# Fitting a helical minibinder to a DNA repair methyltransferase

How does a protein grip a surface that mixes exposed backbone, flexible positive charges and a few nonpolar side chains? Water already satisfies the polar groups, so a binder must compensate for the water it displaces. An 86-residue minibinder faces this problem on the methylated-DNA--protein-cysteine methyltransferase from Bacillaceae. All structures and binding effects described here are inferred by computation, not measured.

Target sequence: MKGYYQSPIGWIEVIGSEKGISGVSFTDAAEKESDCHPYIERCIQELDDYFKGEKPFFTVPIDGNGTVFQQKVWSEVNCIPFGQTASYSKIADKIGSPQASRAVGMANGKNKLGILIPCHRVIGKNSSLTGYAWETWRKQWLLNHEKKMLGERNHLNIAKRNSELKS

Starting binder: SSFMEIDNAVEEFKVVVEEFADKLEKAGKYKAALALLKGGKSALRSFAKKNLANHSKKEQKKIFDEIDEFFDDYINDVREELRANQ

In silico complex, binder last:
Amino acid sequence: MKGYYQSPIGWIEVIGSEKGISGVSFTDAAEKESDCHPYIERCIQELDDYFKGEKPFFTVPIDGNGTVFQQKVWSEVNCIPFGQTASYSKIADKIGSPQASRAVGMANGKNKLGILIPCHRVIGKNSSLTGYAWETWRKQWLLNHEKKMLGERNHLNIAKRNSELKS
Amino acid sequence: SSFMEIDNAVEEFKVVVEEFADKLEKAGKYKAALALLKGGKSALRSFAKKNLANHSKKEQKKIFDEIDEFFDDYINDVREELRANQ
């Protein structure tokens, strides 16, 4: 099953199985029709919500495959909150392999579920953008997008707090 | 052995070798780290060649490329560290 979403940073191909979403990747492919399937439609809607800044999380089921080590890495990457980042060494610490930051970086770069598993939120030493599967400029754009949306949320919280104080 | 079992074994070996190489680098023992990484690459390629002989060429290529990518990048970085500390 396949679907396509036009994002601000390129076309995204969505691949699904009966268990869930198994691929989300940037593609050079021309505009194509999406298959009619609940998981494909839900994933595309959640991607649209993410890029519009309307919902900072994904709920569509995923069906990812990888080595035991890759699965450990991707599980920890998935815990990095929207608008935050983590170092490769911090991920290595959390999975019990504190000396294996390079293996973590390689596993992060092998992520098949871009954005859904937020590999763009893992950064190297000195905020290096290495270890990303789909070009460093896309990684930077996604990080900036999340910072912008987090800043807009903070402004709304300040406005709400001020409204509550006026009485 | 299944392809996934071999893929897992290769990954675990890379992790173990990196753990030892990282300790040597932090101790400033760059020549020892290089020797370890080169030996580890050779041993892992020999393991993969033996265990993937009856697997598809696509599966063989995947594993050899992953070995070469990991070790060659690491070896290059340690060589730069060695030169910078001479």

The target's site has two parts. One surrounds Thr67, Val68 and Phe69. The other runs from a loop containing Pro98, Gln99 and Ala100 into a helix bearing Arg102, Ala103, Met106 and Lys110. Helix 1 of the binder spans both parts, while its helix 3 lies against the second.

Each round makes one or more swaps in the template, meaning the best design so far. Swaps always refer to binder positions.

## Around the target's Arg102

Round 1 makes E18D/E19Q/Y74F, and according to the prediction the binder becomes far better at holding the target. The binder's Glu18 hydrogen-bonds to the target backbone at Ser101, Arg102 and Ala103, and the shorter Asp18 keeps the bonds to Arg102 and Ala103. These residues begin a helix, where exposed backbone NH groups suit a carboxylate. Binder residue 19 trades packing against the target's Gln99 for contact with its Ala100 and a hydrogen bond to its Pro98 backbone.

The binder's Phe74 lies against the target's Arg102, as the tyrosine does. That arginine gains a salt bridge to the binder's Glu25 and loses its packing with the binder's Asp77. No single swap can be credited, and all three enter the template.

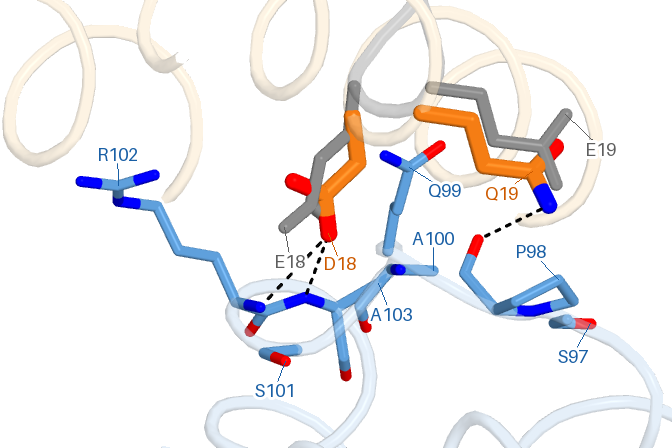
E18D and E19Q beside the target's Ser97 to Ala103, with old side chains in gray, new ones in orange and target residues in blue. Throughout, dashed lines are the polar contacts of just the one model drawn; the discussion ignores those that don't recur across predictions.

In round 2, after F74M, the binder is expected to show a large loss in affinity relative to the template. The template's Phe74 rests on the target's Arg102, but the methionine variant cannot be placed reliably on the target. A flat ring plausibly supports arginine better than a flexible chain does. The template keeps Phe74.

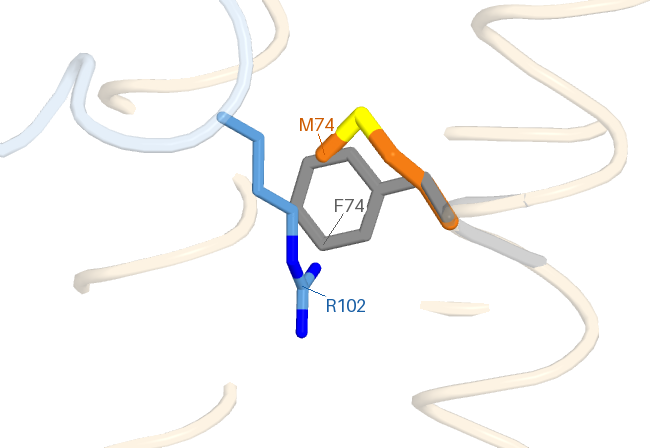
F74M beside the target's Arg102.

The N8S/K23L/F74W variant of round 3 is one to drop, predicted to bind far worse. In the template, Asn8 hydrogen-bonds to the backbone of the target's Val68, Lys23 touches the target's Gln99, and Phe74 meets the arginine. No dependable binding mode emerges for the variant. Serine may be too short for the backbone bond, or tryptophan too bulky, but these effects cannot be separated.

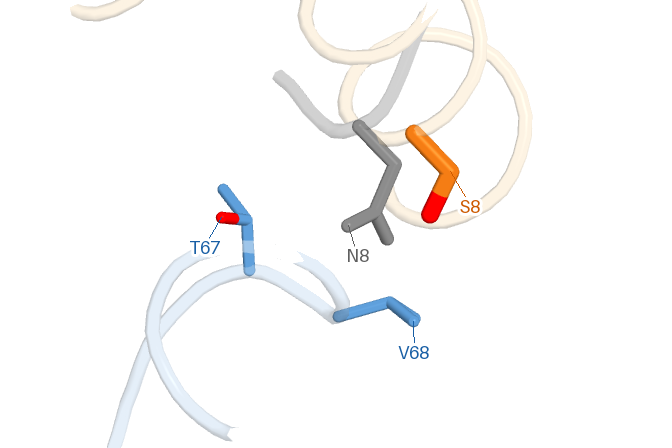
N8S with the target's Thr67 and Val68.

With M4R/E69A/F74H in round 4, binding would probably be severely compromised. The swaps replace a methionine that only grazes the target's Gly66, remove the carboxylate that pairs with its Lys110, and offer its Arg102 a smaller, more polar ring. The modelled complex is too uncertain to reveal new contacts, and the template stands.

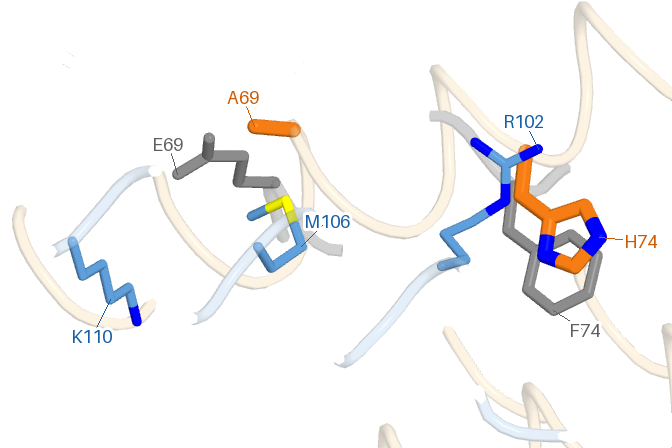
E69A and F74H near the target's Arg102, Met106 and Lys110.

## Along the binder's first helix

Round 5 makes N8D/E11D/F74I, which by the prediction leaves the binder far worse at holding the target. The template's Asn8 and Glu11 together cover the target's Thr67, Val68 and Phe69, whereas the variant has no well-defined position. An added charge near the target backbone, a shortened acid or the missing ring could each be responsible. None of the swaps is kept.

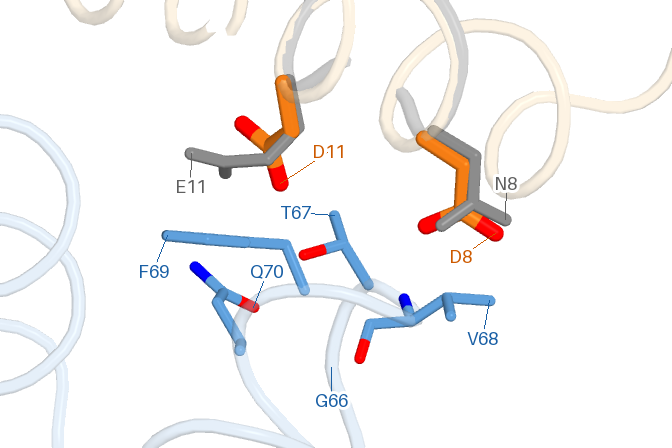
N8D and E11D, laid onto the template's pose, beside the target's Gly66 to Gln70.

After M4F/D18E/F74L in round 6, computed affinity falls far below the template's. The template's Asp18 sits against the backbone of the target's Arg102 and Ala103, but where the variant sits is unclear. Glutamate reaches that same backbone in the starting design, so it is not inherently incompatible. The loss could equally come from binder position 74 or 4, and all three swaps are discarded.

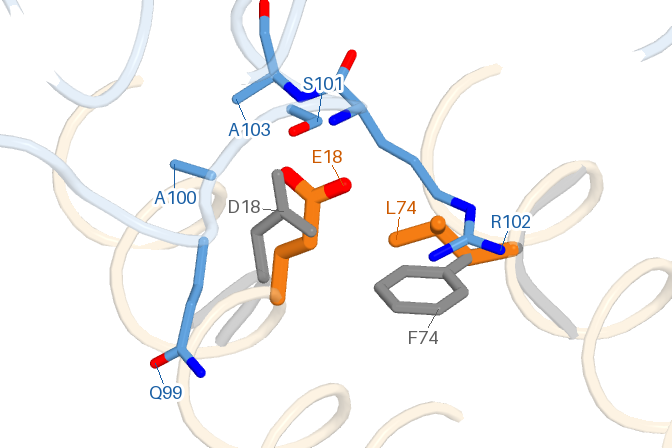
D18E and F74L, superimposed on the template's pose, with the target's Gln99 to Ala103.

Round 7's V15S/D22E/E25W variant is dropped, with much weaker predicted binding. The template's Val15 contacts the target's Phe69, while its Asp22 and Glu25 meet the target's Gln99 and Arg102, respectively. The variant yields no trustworthy arrangement. Chemically, serine offers an aromatic ring less nonpolar surface than valine does, and tryptophan cannot replace glutamate in a salt bridge, so either change may contribute.

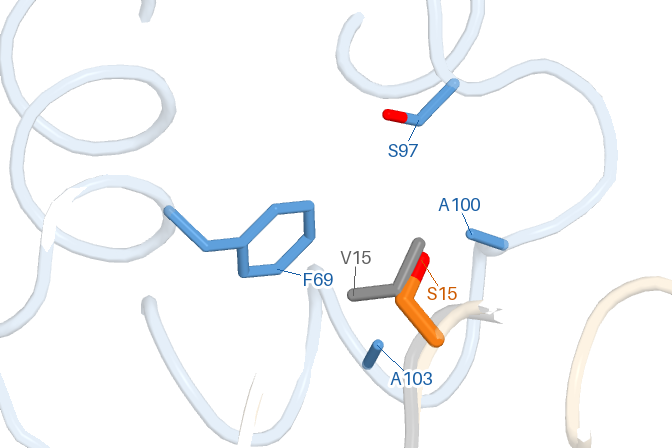
V15S, placed in the template's pose, among the target's Phe69, Ser97, Ala100 and Ala103.

## The target's Lys110 and its Gln99 loop

If E69A is made alone, as in round 8, binding is likely to be badly compromised. The binder's Glu69 lies against the target's Met106 and forms a salt bridge with its Lys110. Alanine has no charge and hardly reaches the methionine. The binder's Glu66 takes over the pairing with the lysine without rescuing the design, which suggests that the packing, or the exact placement of the charge, matters. This swap could also be enough to explain round 4. The template retains Glu69.

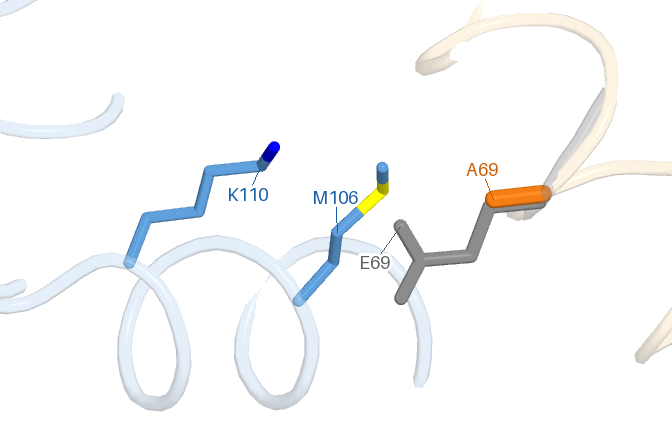
E69A facing the target's Met106 and Lys110.

Round 9 makes D22T, and according to the prediction the binder holds the target better. The binder's Asp22 simply rests against the target's Gln99, whereas Thr22 also hydrogen-bonds to that residue's backbone. The same glutamine gains packing from the binder's Gln19 and a hydrogen bond from the binder's Lys26. Unlike a carboxylate, a hydroxyl can donate hydrogen bonds as well as accept them, and it costs less to remove from water, which may suit this uncharged loop. Thr22 joins the template.

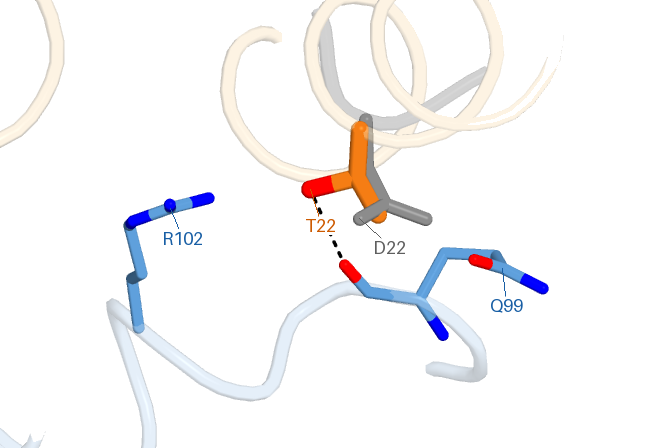
D22T with the target's Gln99 and Arg102.

After D18A/K26Y/E69D in round 10, the binder is expected to lose much of the template's affinity. No reliable complex is available for comparison, but the old contacts suggest causes. Alanine cannot make the side-chain bonds to the backbone of the target's Arg102 and Ala103, tyrosine may miss the bond to its Gln99, and aspartate has less reach toward its Met106 and Lys110. The template is unchanged.

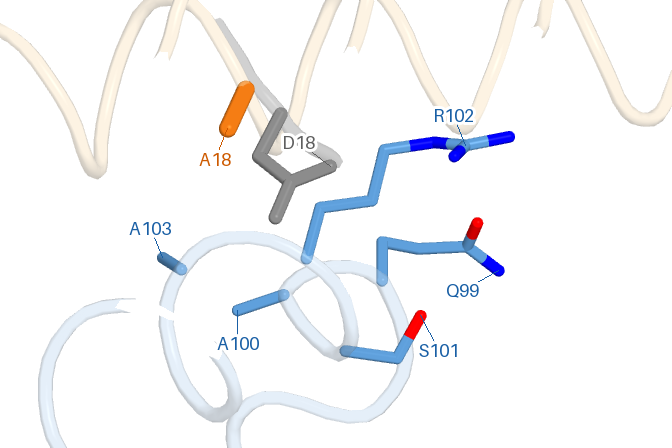
D18A beside the target's Gln99 to Ala103.

## Across both parts of the site

The E11R/Q19I/F74Y variant of round 11 is set aside, since it is modelled to bind far worse. In the current template, Glu11 hydrogen-bonds to the target's Thr67, and Gln19 bonds to the backbone of the target's Pro98. The swaps reverse the charge of the first and remove the amide of the second, and the variant's placement is uncertain. With those changes present, the round cannot tell us what tyrosine alone costs at binder position 74.

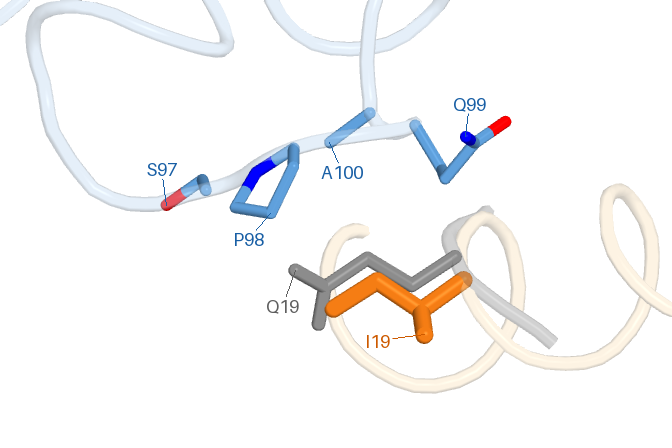
Q19I, overlaid on the template's pose, next to the target's Ser97 to Ala100.

With F74V in round 12, binding would probably be greatly weakened. The binder's Val74 still touches the target's Arg102, which even gains a salt bridge to the binder's Asp18 and a hydrogen bond to its Thr22. Elsewhere, the binder's Glu11 loses its bond to the target's Thr67, and the binder's Gln19 and Lys26 let go of the target's Gln99. Together with round 2, this suggests that the ring helps position the arginine and seat the binder in a way these aliphatic side chains do not. Phe74 stays in the template.

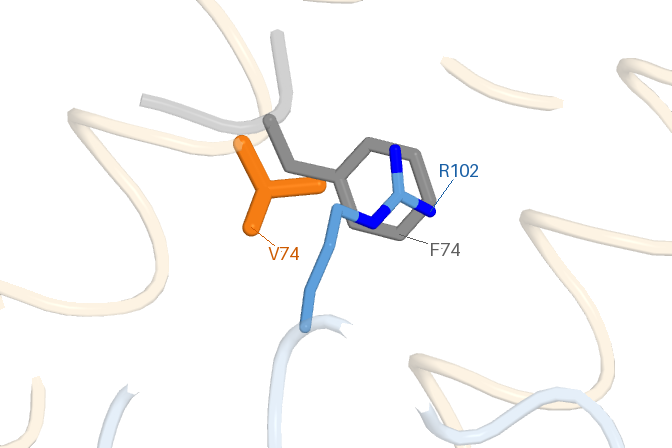
F74V next to the target's Arg102.

## The patch around the target's Thr67

Round 13 makes E11L, which is predicted to leave the binder far worse at holding the target. The binder's Glu11 lies against the target's Thr67 and Phe69 and hydrogen-bonds to the threonine. Leucine might seem a natural partner for an aromatic ring, yet the variant finds no convincing fit. The polar tip of glutamate therefore appears to matter, and the template keeps it.

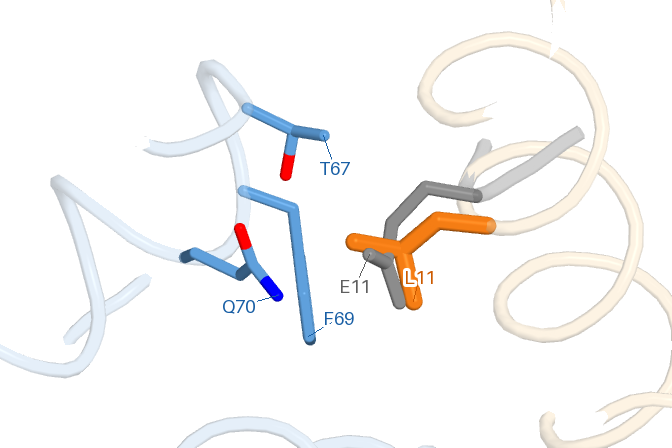
E11L among the target's Thr67, Phe69 and Gln70.

After M4L in round 14, the binder shows a computed gain in affinity over the template. Methionine and leucine both merely brush the target's Gly66, so the contacts do not explain the gain. Leu4 is carried into the template.

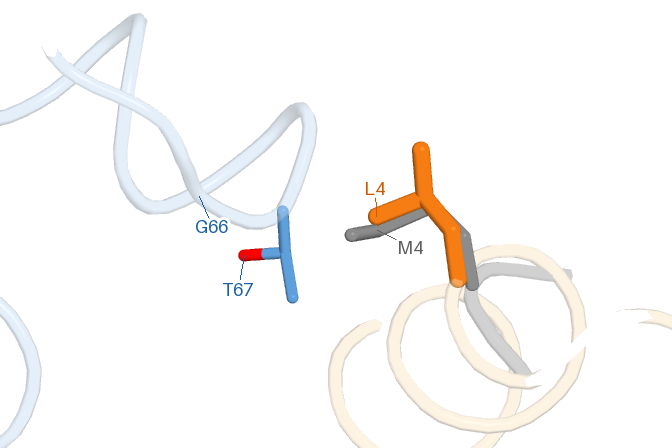
M4L near the target's Gly66 and Thr67.

The L4T variant of round 15 is dropped, as it is predicted to bind worse. Leucine's marginal contact with the target's Gly66 gives way to no persistent contact. Threonine is more polar and less favorable in a helix, so the cost may lie partly in the stability of the binder's helix 1. The template keeps Leu4.

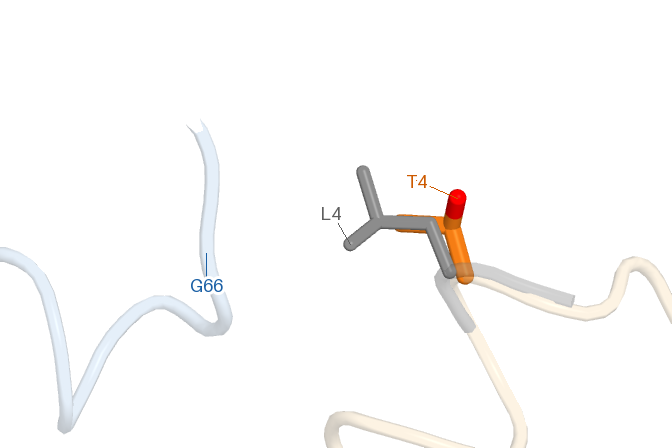
L4T near the target's Gly66.

## The whole interface

The best design overall comes from round 14 and carries M4L/E18D/E19Q/D22T/Y74F. It is predicted to bind far better than the starting design, and its interface is modelled with confidence.

Final binder: SSFLEIDNAVEEFKVVVDQFATKLEKAGKYKAALALLKGGKSALRSFAKKNLANHSKKEQKKIFDEIDEFFDDFINDVREELRANQ

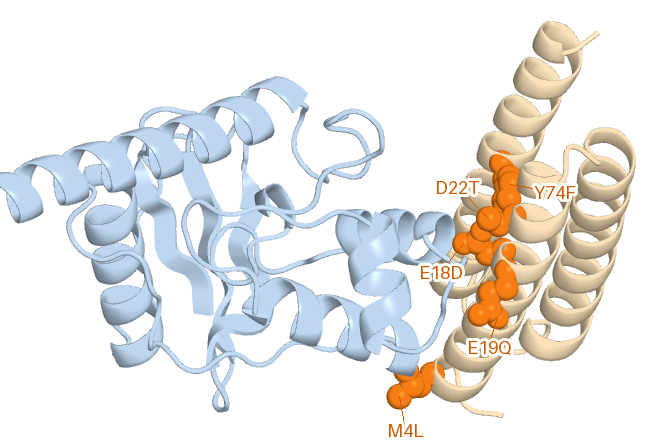
The final complex, with the target in pale blue, the binder in pale orange and side chains that differ from the start as orange spheres.

On the binder's helix 1, the predictions favor polar side chains that meet the target's backbone: Asn8 at the target's Val68, Asp18 at the start of the helix bearing its Arg102, and neutral Gln19 and Thr22 along its Gln99 loop. Of these, only Thr22 is tested in isolation. They also favor glutamate at binder position 11, against the target's Thr67 and Phe69, and leucine at the peripheral position 4. The binder's Val15 supplies nonpolar contact, and its Glu25 and Asp77 pair with the target's Arg102.

On helix 3, the predictions favor phenylalanine at position 74 against that arginine, and glutamate at position 69 to reach both Met106 and Lys110 of the target. The clearest choices to avoid in the binder are methionine or valine at 74, alanine at 69, leucine at 11 and, less severely, threonine at 4. Swaps that lose only in combination remain suspect, but their individual costs are unknown.